# Designing an antibody Fv against a DUF721 domain-containing protein

The target is a DUF721 domain-containing protein from Candidatus Kuenenbacteria.

Target sequence: MFFTPINSILNKKFRDSPLAERITASLVCEEFDKIMFAVFGEKIVHKAQAMYLNNSVLTIASLSPIISQEIKLHELELIDKVNRKFQGEIVKRLRLLI

Starting Fv, with each chain numbered sequentially: VH: QVQLQESGPGLVAPSQSLSITCTVSGFPLRTSIINWVRQPPGKGLEWLGMIQASGKTTYNSALKSRLSISKDNSKSQVFLKMNSLHTDDTARYYCARYLSMALAYWGQGTTVTVSS VL: DIVLTQSPASLSASVGETVTITCRASGNIFDTLAWYQQKQGKSPQLLVYYADSLLDGVPSRFSGSGSGTQYSLKINSLQPDDFGSYYCQHTFGKYTFGGGTKLEIK

Modelled complex:
């Protein structure tokens, strides 16, 4: 759960800003990488990295056919887990970059 | 406390259809990948197919024309159907959960005998 | 489809011996090779995944190795509980099993 400490009016204005969008996207990528580590384990996860989030599509770089297979097979689980960490449906789809 | 349990008909006549239900608990079926495997008496393991979280299925090429895998997420159940049974389809049938590039969790299996 | 050739088909050994079972793939499976133990009348149990990753709770006398198309399961210092059947399996695309190896007490 992401918690904002005080002053909801100022925090709302910050949350809607372009800076807040970039910070949120970076946090989503970092959390997604942790989720991939937890689901796939250390030996395989180094072959993939979350790159950016744009329009609720999370783009992941993949360096191997097996990690690509695993991401596709587990897509719904990965999306569910990252969205539980953030409020709302922040990721709707995954996109793989080769 | 991940569990899978197969339930099947036991005895089936040749040319009929086989239906087996895999009931799962301890994990969310909706986001999981479930496989079916069989083992004829005294023989090795044979992969039959799988159903992905999306509902997409993949089958053993030799059996594809006779196999159907489906699921009901609300009941936590996966179904195997096999048509046009032969006596060679006598086997112990397992469902198993795919995780970490392997079949990590297996049911106890249910024996199906195809005989007149 | 990938074919796994497992050898030997059967093997007799004594408690305390070291044995090796091999599995050869007809094409690259990108290390998606798993090993299972099956005791008579029981479900298969996962031992090794991703060629050489030992499942938690499996004794360290078991080890997997290999890459590309050649893979092995080694069992050091056999115990009475280790006798049974062993299967390799790949999980890239379709999920083929090897023919099995029956490990019997000599």
């Amino acid at each position: 759960m992401f918690f904002t400490p005080i002053n909801s009016i100022l925090n709302k204005k910050f949350r809607d800003s372009p800076l807040a969008e970039r910070i949120t996207a970076s946090l989503v990528c970092e959390e997604f990488d942790k989720i991939m580590f937890a689901v796939f384990g250390e030996k395989i996860v180094h072959k993939a990295q979350a790159m950016y989030l744009n329009n609720s599509v999370l783009t992941i770089a993949s360096l191997s056919p097996i990690i690509s297979q695993e991401i596709k097979l587990h897509e719904l689980e990965l999306i569910d887990k990252v969205n539980r960490k953030f409020q709302g449906e922040i990721v709707k789809r995954l996109r793989l970059l080769i | 406390q991940v569990q899978l349990q197969e339930s099947g008909p036991g005895l089936v006549a040749p040319s009929q259809s086989l239906s087996i239900t895999c009931t799962v608990s301890g994990f969310p079926l909706r986001t999981s990948i479930i496989n079916w495997v069989r083992q004829p008496p005294g023989k090795g393991l044979e992969w039959l197919g799988m159903i992905q979280a999306s509902g997409k299925t993949t089958y053993n090429s030799a059996l594809k024309s006779r196999l159907s895998i489906s699921k009901d997420n609300s009941k936590s159940q996966v179904f195997l159907k096999m048509n046009s049974l032969h006596t060679d389809d006598t086997a112990r049938y397992y469902c198993a959960r795919y995780l970490s590039m392997a079949l990590a969790y297996w049911g106890q299996g249910t024996t199906v005998t195809v005989s007149s | 489809d990938i074919v796994l050739t497992q050898s030997p088909a059967s093997l007799s050994a004594s408690v305390g011996e070291t044995v090796t079972i091999t599995c050869r793939a007809s094409g690259n499976i990108f290390d998606t090779l798993a090993w299972y133990q099956q005791k008579q009348g029981k479900s298969p149990q996962l031992l090794v995944y991703y060629a050489d990753s030992l499942l938690d709770g499996v004794p360290s006398r078991f080890s997997g190795s290999g890459s590309g198309t050649q893979y092995s399961l080694k069992i050091n210092s056999l115990q009475p509980d280790d006798f049974g059947s062993y299967y390799c399996q790949h999980t890239f695309g379709k999920y083929t099993f090897g023919g099995g190896t029956k490990l019997e007490i000599k």

Nothing here has been tested in the lab: all structures and effects on binding are a model's predictions.

## The heavy chain near target Leu73 and His74

Trial 1 makes the edit heavy Leu99→Ile in CDR-H3, where the leucine only grazes target His74. The modelled interface is essentially unchanged, and the starting design remains the parent. The isoleucine finds no steady contact, so exchanging these similar hydrophobic side chains probably matters little at such a marginal position.

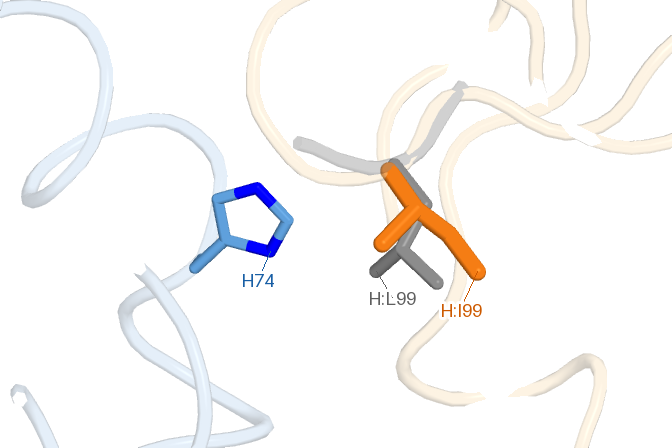
Heavy Leu99→Ile beside target His74, with the old side chain in gray, the new one in orange and target residues in blue. In every panel, a dashed line is a polar contact in that particular model; the discussion ignores those that don't recur across predictions.

Trial 2 tries heavy Gln52→Lys in CDR-H2, replacing a residue that rests against target Leu73. Again the modelled interface holds level, and the edit is not kept. Lysine also lies against Leu73, presumably because its methylene chain can do the same job as glutamine's. Elsewhere, gains such as a salt bridge from heavy Arg97 to target Glu77 come with lost packing at target Pro65 and Ile66.

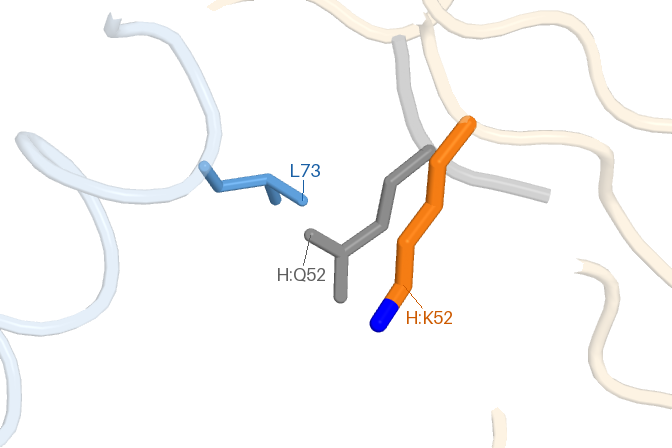
Heavy Gln52→Lys beside target Leu73.

## CDR-H2 and the light-chain loops

Trial 3 combines heavy Ser54→Leu / light Tyr50→Gly. The serine, in CDR-H2, brushes target Leu76, while the tyrosine, in CDR-L2, lies against target Lys43. The modelled interface deteriorates, and both edits are dropped. The new leucine packs against Leu76, and the glycine makes a backbone hydrogen bond to Lys43. Losing the aromatic ring may cost more than the leucine adds, but this trial cannot separate the two.

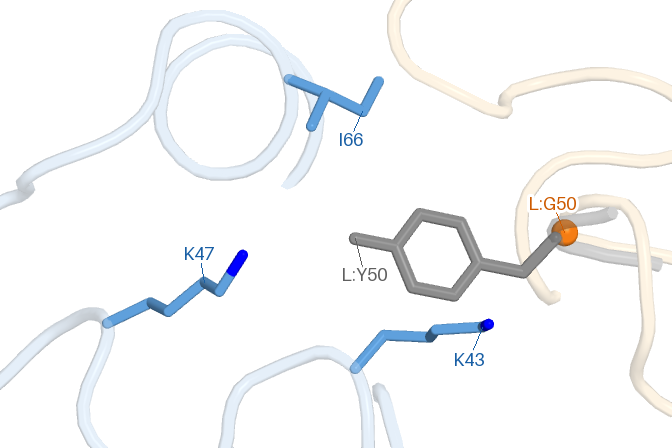
Light Tyr50→Gly with target Lys43, Lys47 and Ile66.

In trial 4 the edit is light Phe30→Gln, at a CDR-L1 position whose ring covers target Pro65 and Ile66. The modelled interface improves, and this variant becomes the parent. Glutamine keeps the Ile66 contact and lets go of Pro65. The light chain also loses some contacts with target Lys43 and Gln69, while the heavy chain gains ground: Thr31 reaches target Asp80, Arg97 pairs with target Glu77, and Ser100 hydrogen-bonds to the backbone of target Phe40. A flexible, polar side chain here may let the Fv settle more favorably on its heavy-chain side.

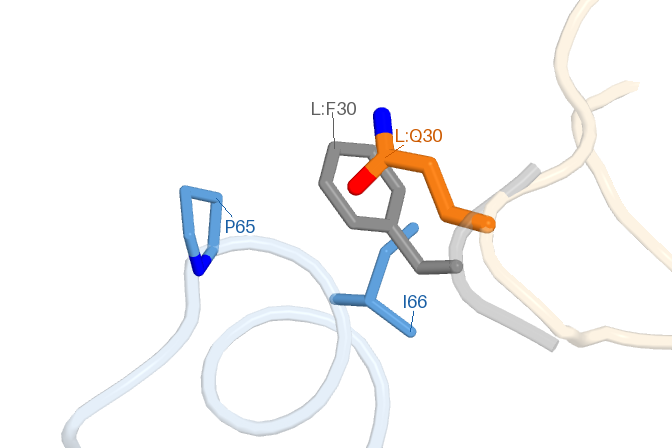
Light Phe30→Gln with target Pro65 and Ile66.

## The helical face from target Glu70 to Leu76

Trial 5 introduces heavy Tyr98→Ile in CDR-H3. The tyrosine hydrogen-bonds to target Glu70 and packs against Glu70, Leu73 and His74. The result is a sharp deterioration of the modelled interface, so tyrosine stays. Isoleucine retains only a faint contact with His74, and heavy Arg97 and Ser100 lose their links to target Glu77 and Phe40. A short, branched side chain apparently cannot replace a ring that spans a helical turn and offers a hydroxyl to a carboxylate.

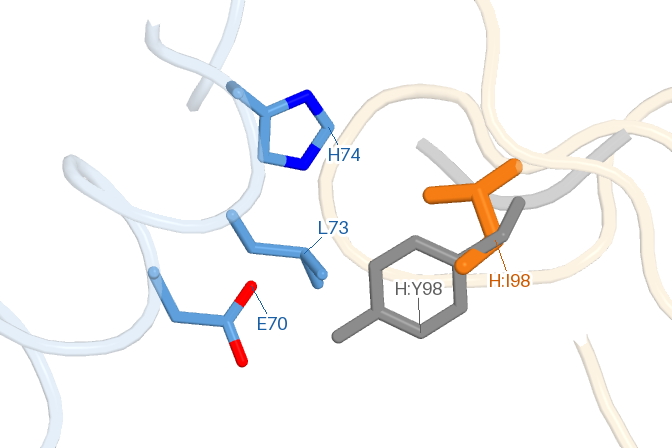
Heavy Tyr98→Ile with target Glu70, Leu73 and His74.

Trial 6 makes the reverse substitution in CDR-H1, heavy Ile33→Tyr, where the isoleucine sits against target Leu73 and His74. The modelled interface deteriorates severely, and the parent is retained. The variant cannot be placed on the target with any confidence, so there are no reliable new contacts to read. One plausible explanation is that the ring is too large for a space that isoleucine fills well.

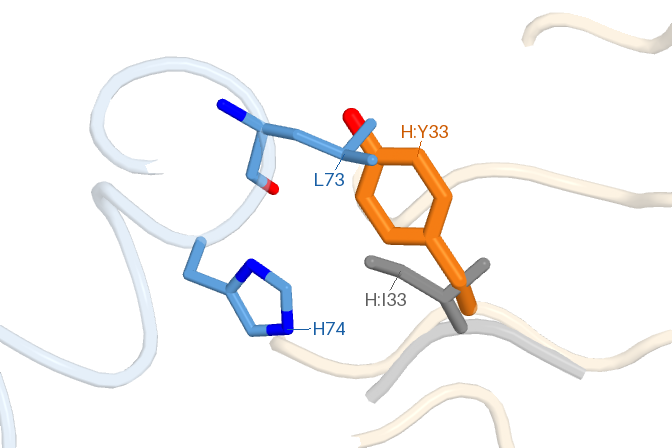
Heavy Ile33→Tyr with target Leu73 and His74, the variant overlaid on the parent's pose.

Trial 7 tests heavy Ala53→Val in CDR-H2, where the alanine's methyl group meets target Leu76. Small as the edit is, the modelled interface deteriorates greatly, and it is discarded. Valine still touches Leu76, but three heavy-chain neighbors lose contacts: Thr31 with target Asp80, Ile33 with target His74, and Gln52 with target Leu73. The extra branching likely props the loops away from the helix.

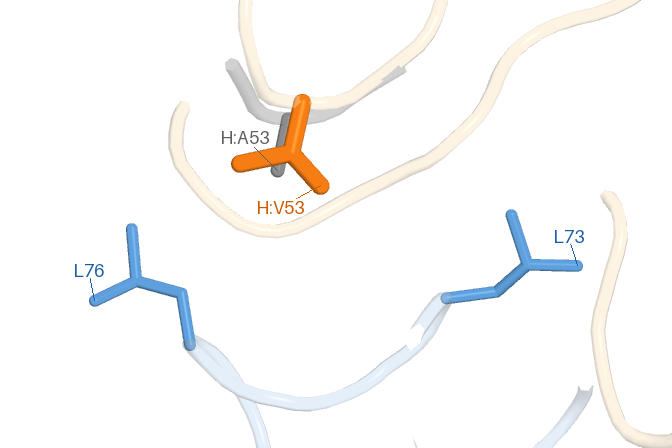
Heavy Ala53→Val with target Leu73 and Leu76.

Trial 8 pairs heavy Gln52→Lys / heavy Leu99→Ile. In the parent, the glutamine packs against target Leu73, and the leucine skims target Val39, His74 and Glu77. Together they improve the modelled interface, and both are carried forward. Lysine keeps the Leu73 contact, isoleucine stays loosely near Val39 and His74, and light Tyr50 regains target Lys43. These modest shifts do not clearly explain the gain. Each edit was neutral alone in the starting design, so the benefit may depend on their combination or on light Gln30, and neither can be singled out.

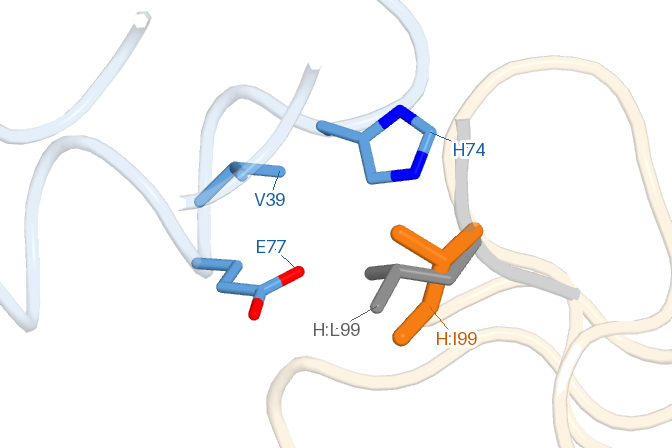
Heavy Leu99→Ile with target Val39, His74 and Glu77.

## The CDR3 loops around target Gln69 and Glu70

Trial 9 removes a hydroxyl with light Tyr95→Phe, at a CDR-L3 residue that has only slight contact with target Leu73. The modelled interface deteriorates, and the parent keeps its tyrosine. Phenylalanine just reaches target Gln69. New hydrogen bonds form elsewhere with target Gln69 and Lys43, but heavy Thr31, Arg97 and Ser100 lose contacts with target Asp80, Glu77 and Phe40. The hydroxyl may help position the loops, although its own target contacts do not account for the result.

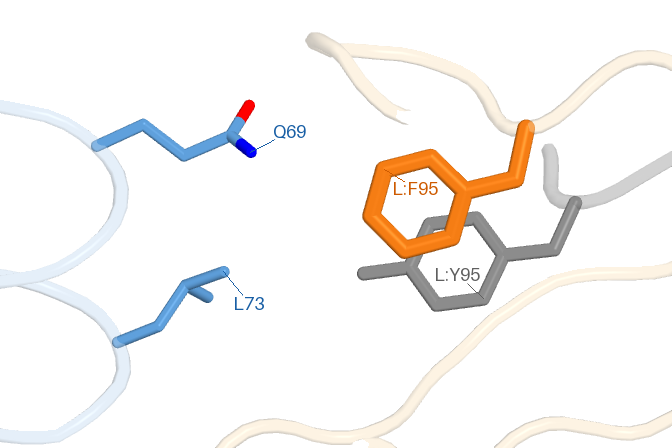
Light Tyr95→Phe with target Gln69 and Leu73.

Trial 10 turns to heavy Met101→Gly in CDR-H3. Methionine packs against target Ile66 and Glu70, and a backbone hydrogen bond also ties it to Glu70. Here the modelled interface deteriorates markedly, and the edit is rejected. Glycine is left with a trace of contact at Glu70. The light chain picks up contacts around target Pro65, while the heavy chain loses those of Thr31 with Asp80 and Arg97 with Glu77. Removing the side chain probably leaves a hydrophobic gap and loosens the loop.

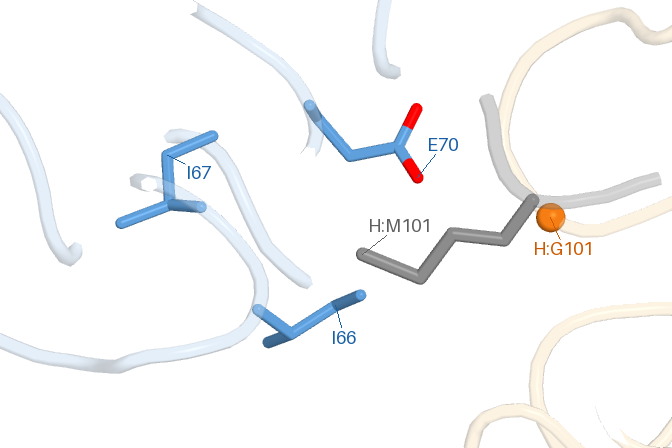
Heavy Met101→Gly with target Ile66, Ile67 and Glu70.

## The light chain at target Ile66, Lys43 and Lys47

Trial 11 revisits CDR-L1 with light Gln30→Lys, where the glutamine leans on target Ile66. There is no appreciable change in the modelled interface, and glutamine stays. Lysine makes the same contact, which suggests that a long, flexible side chain with a polar tip suits this position whether or not it is charged.

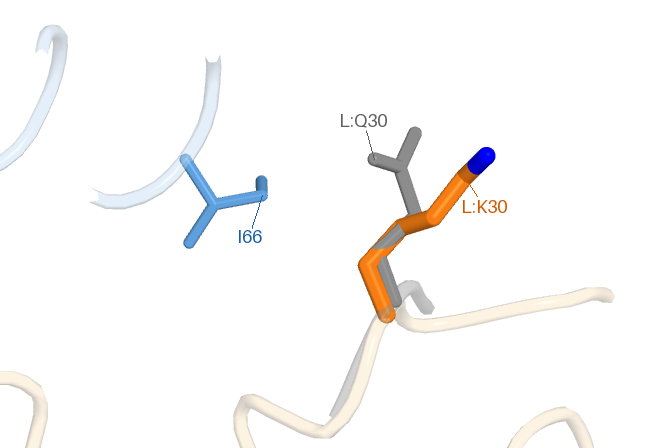
Light Gln30→Lys beside target Ile66.

Trial 12 places light Tyr50→Glu in CDR-L2. In this parent, the tyrosine packs against target Lys43 and Ile67 and hydrogen-bonds to target Lys47. The modelled interface deteriorates steeply, so the edit goes no further. Glutamate does form a salt bridge with Lys47, along with a backbone hydrogen bond to Lys43. However, the ring's packing is gone, and light Tyr49 loses its hydrogen bond to the backbone of target Phe40. Matching the lysine's charge seems a poor substitute for covering the nonpolar surface around it.

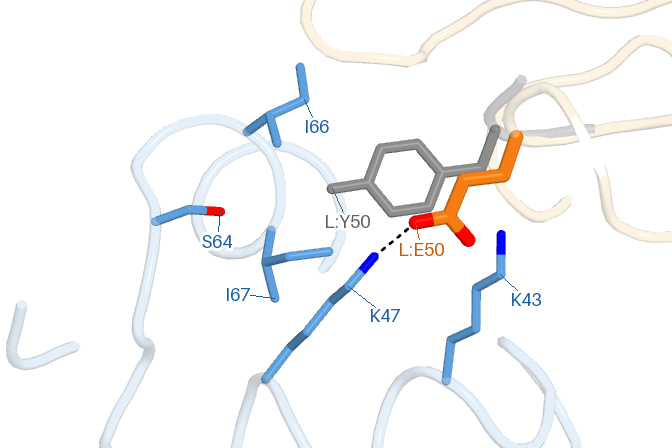
Light Tyr50→Glu with target Lys43, Lys47, Ser64, Ile66 and Ile67.

## CDR-H3 and CDR-L2 along target Val39 to Lys47

Trial 13 makes heavy Ser100→Thr in CDR-H3, where serine touches target Phe40 and has a backbone hydrogen bond to target His74. The modelled interface stays about the same, and the parent stands. Threonine instead forms a backbone-to-backbone hydrogen bond with target Val39. Meanwhile, the hydrogen bonds from heavy Met101 to target Glu70 and from light Tyr49 to target Phe40 disappear, so this looks like an even trade.

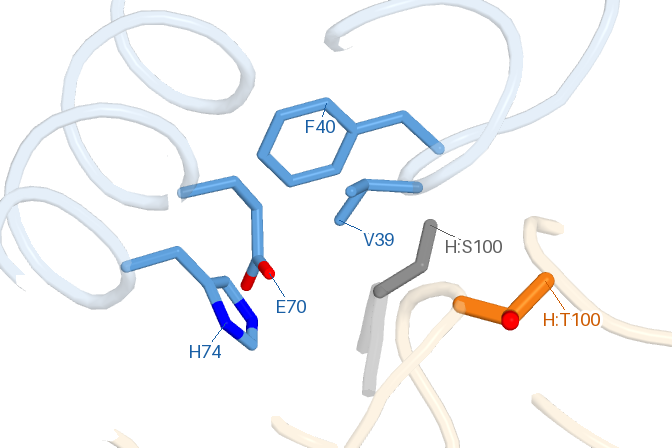
Heavy Ser100→Thr with target Val39, Phe40, Glu70 and His74.

Trial 14 applies light Tyr50→Gly alone, removing the side chain that contacts target Lys43, Lys47 and Ile67. A large deterioration of the modelled interface follows, and tyrosine is retained. Glycine offers only a backbone hydrogen bond to Lys43, and even the heavy chain loses contacts with target His74, Glu77 and Asp80. Since neither glycine nor glutamate can stand in for it, the ring probably helps seat the whole Fv. Its removal could also explain trial 3, though that had a different parent.

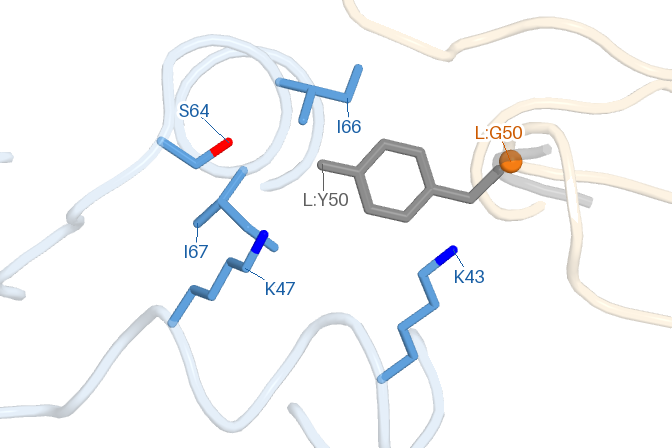
Light Tyr50→Gly with target Lys43, Lys47, Ser64, Ile66 and Ile67.

Trial 15 lengthens an acidic side chain in CDR-L2 with light Asp52→Glu. The aspartate forms a salt bridge with target Lys43. The modelled interface neither improves nor deteriorates noticeably, and the edit is not adopted. Glutamate makes only glancing contact with Lys43, suggesting that this salt bridge adds little to predicted binding.

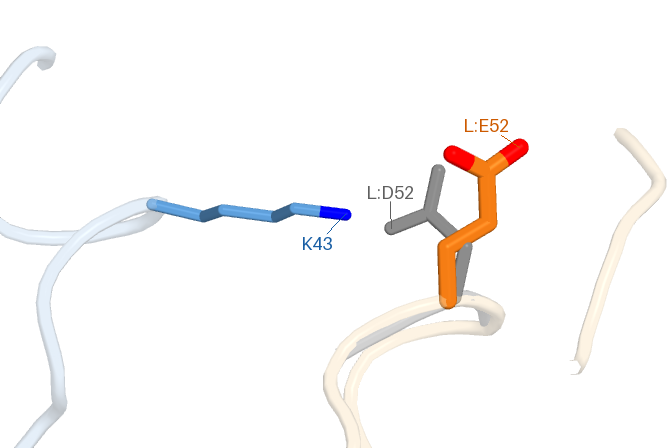
Light Asp52→Glu beside target Lys43.

Trial 16 tries heavy Ser100→Lys, again replacing the serine that touches target Phe40 and hydrogen-bonds to target His74. The modelled interface improves, and the variant becomes the parent. Lysine makes a backbone-to-backbone hydrogen bond with target Val39, while heavy Ile99 now packs against Val39 and light Tyr49 against target Gly41. In exchange, hydrogen bonds to target Phe40, Lys47 and Glu70 are lost, and heavy Arg97 comes near the like-charged target Lys81. Threonine formed the same Val39 bond without benefit, so the closer packing by neighboring residues is the likelier explanation. Lysine's charge might also suit the end of the helix there, but it forms no salt bridge.

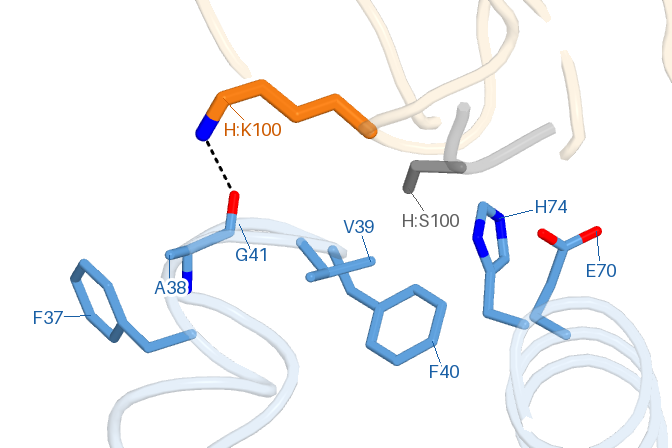
Heavy Ser100→Lys with target Phe37, Ala38, Val39, Phe40, Gly41, Glu70 and His74.

## What this target wants from a binder

The best design overall is the trial 16 variant, carrying heavy Gln52→Lys / heavy Leu99→Ile / heavy Ser100→Lys / light Phe30→Gln. Its modelled interface is confidently placed and greatly improved over the start.

Final design: VH: QVQLQESGPGLVAPSQSLSITCTVSGFPLRTSIINWVRQPPGKGLEWLGMIKASGKTTYNSALKSRLSISKDNSKSQVFLKMNSLHTDDTARYYCARYIKMALAYWGQGTTVTVSS VL: DIVLTQSPASLSASVGETVTITCRASGNIQDTLAWYQQKQGKSPQLLVYYADSLLDGVPSRFSGSGSGTQYSLKINSLQPDDFGSYYCQHTFGKYTFGGGTKLEIK

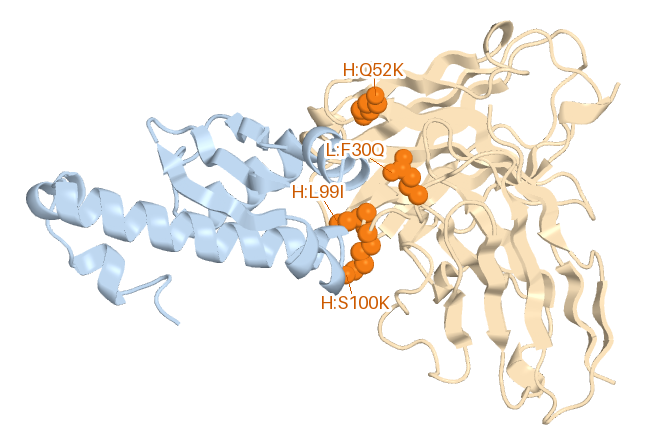
The whole final complex, with the target in pale blue, the binder in pale orange and the side chains that differ from the start as orange spheres.

The predictions favor close packing along the target's helical surface from Ile66 to Leu76. On the heavy chain, that means tyrosine at 98 across target Glu70, Leu73 and His74, and a long hydrophobic side chain such as methionine at 101 against target Ile67 and Glu70. It also means compact residues where room seems limited: isoleucine at heavy 33 and alanine at heavy 53. On the light chain, tyrosine at 50 covers target Lys43, Lys47 and Ile67, and tyrosine is preferred at 95 despite little direct contact.

Around this core, the predictions favor a flexible polar residue, glutamine or lysine, at light 30, lysine at heavy 100, and heavy Lys52 together with Ile99. Heavy Arg30 and Arg97 pair with target Asp80 and Glu77 in the final model, though neither was edited to test its contribution.

The predictions argue against adding bulk at heavy 33 or 53, and against stripping the large side chains from heavy 98, heavy 101 or light 50. Above all, they do not reward a new salt bridge or hydrogen bond that comes at the expense of this packing.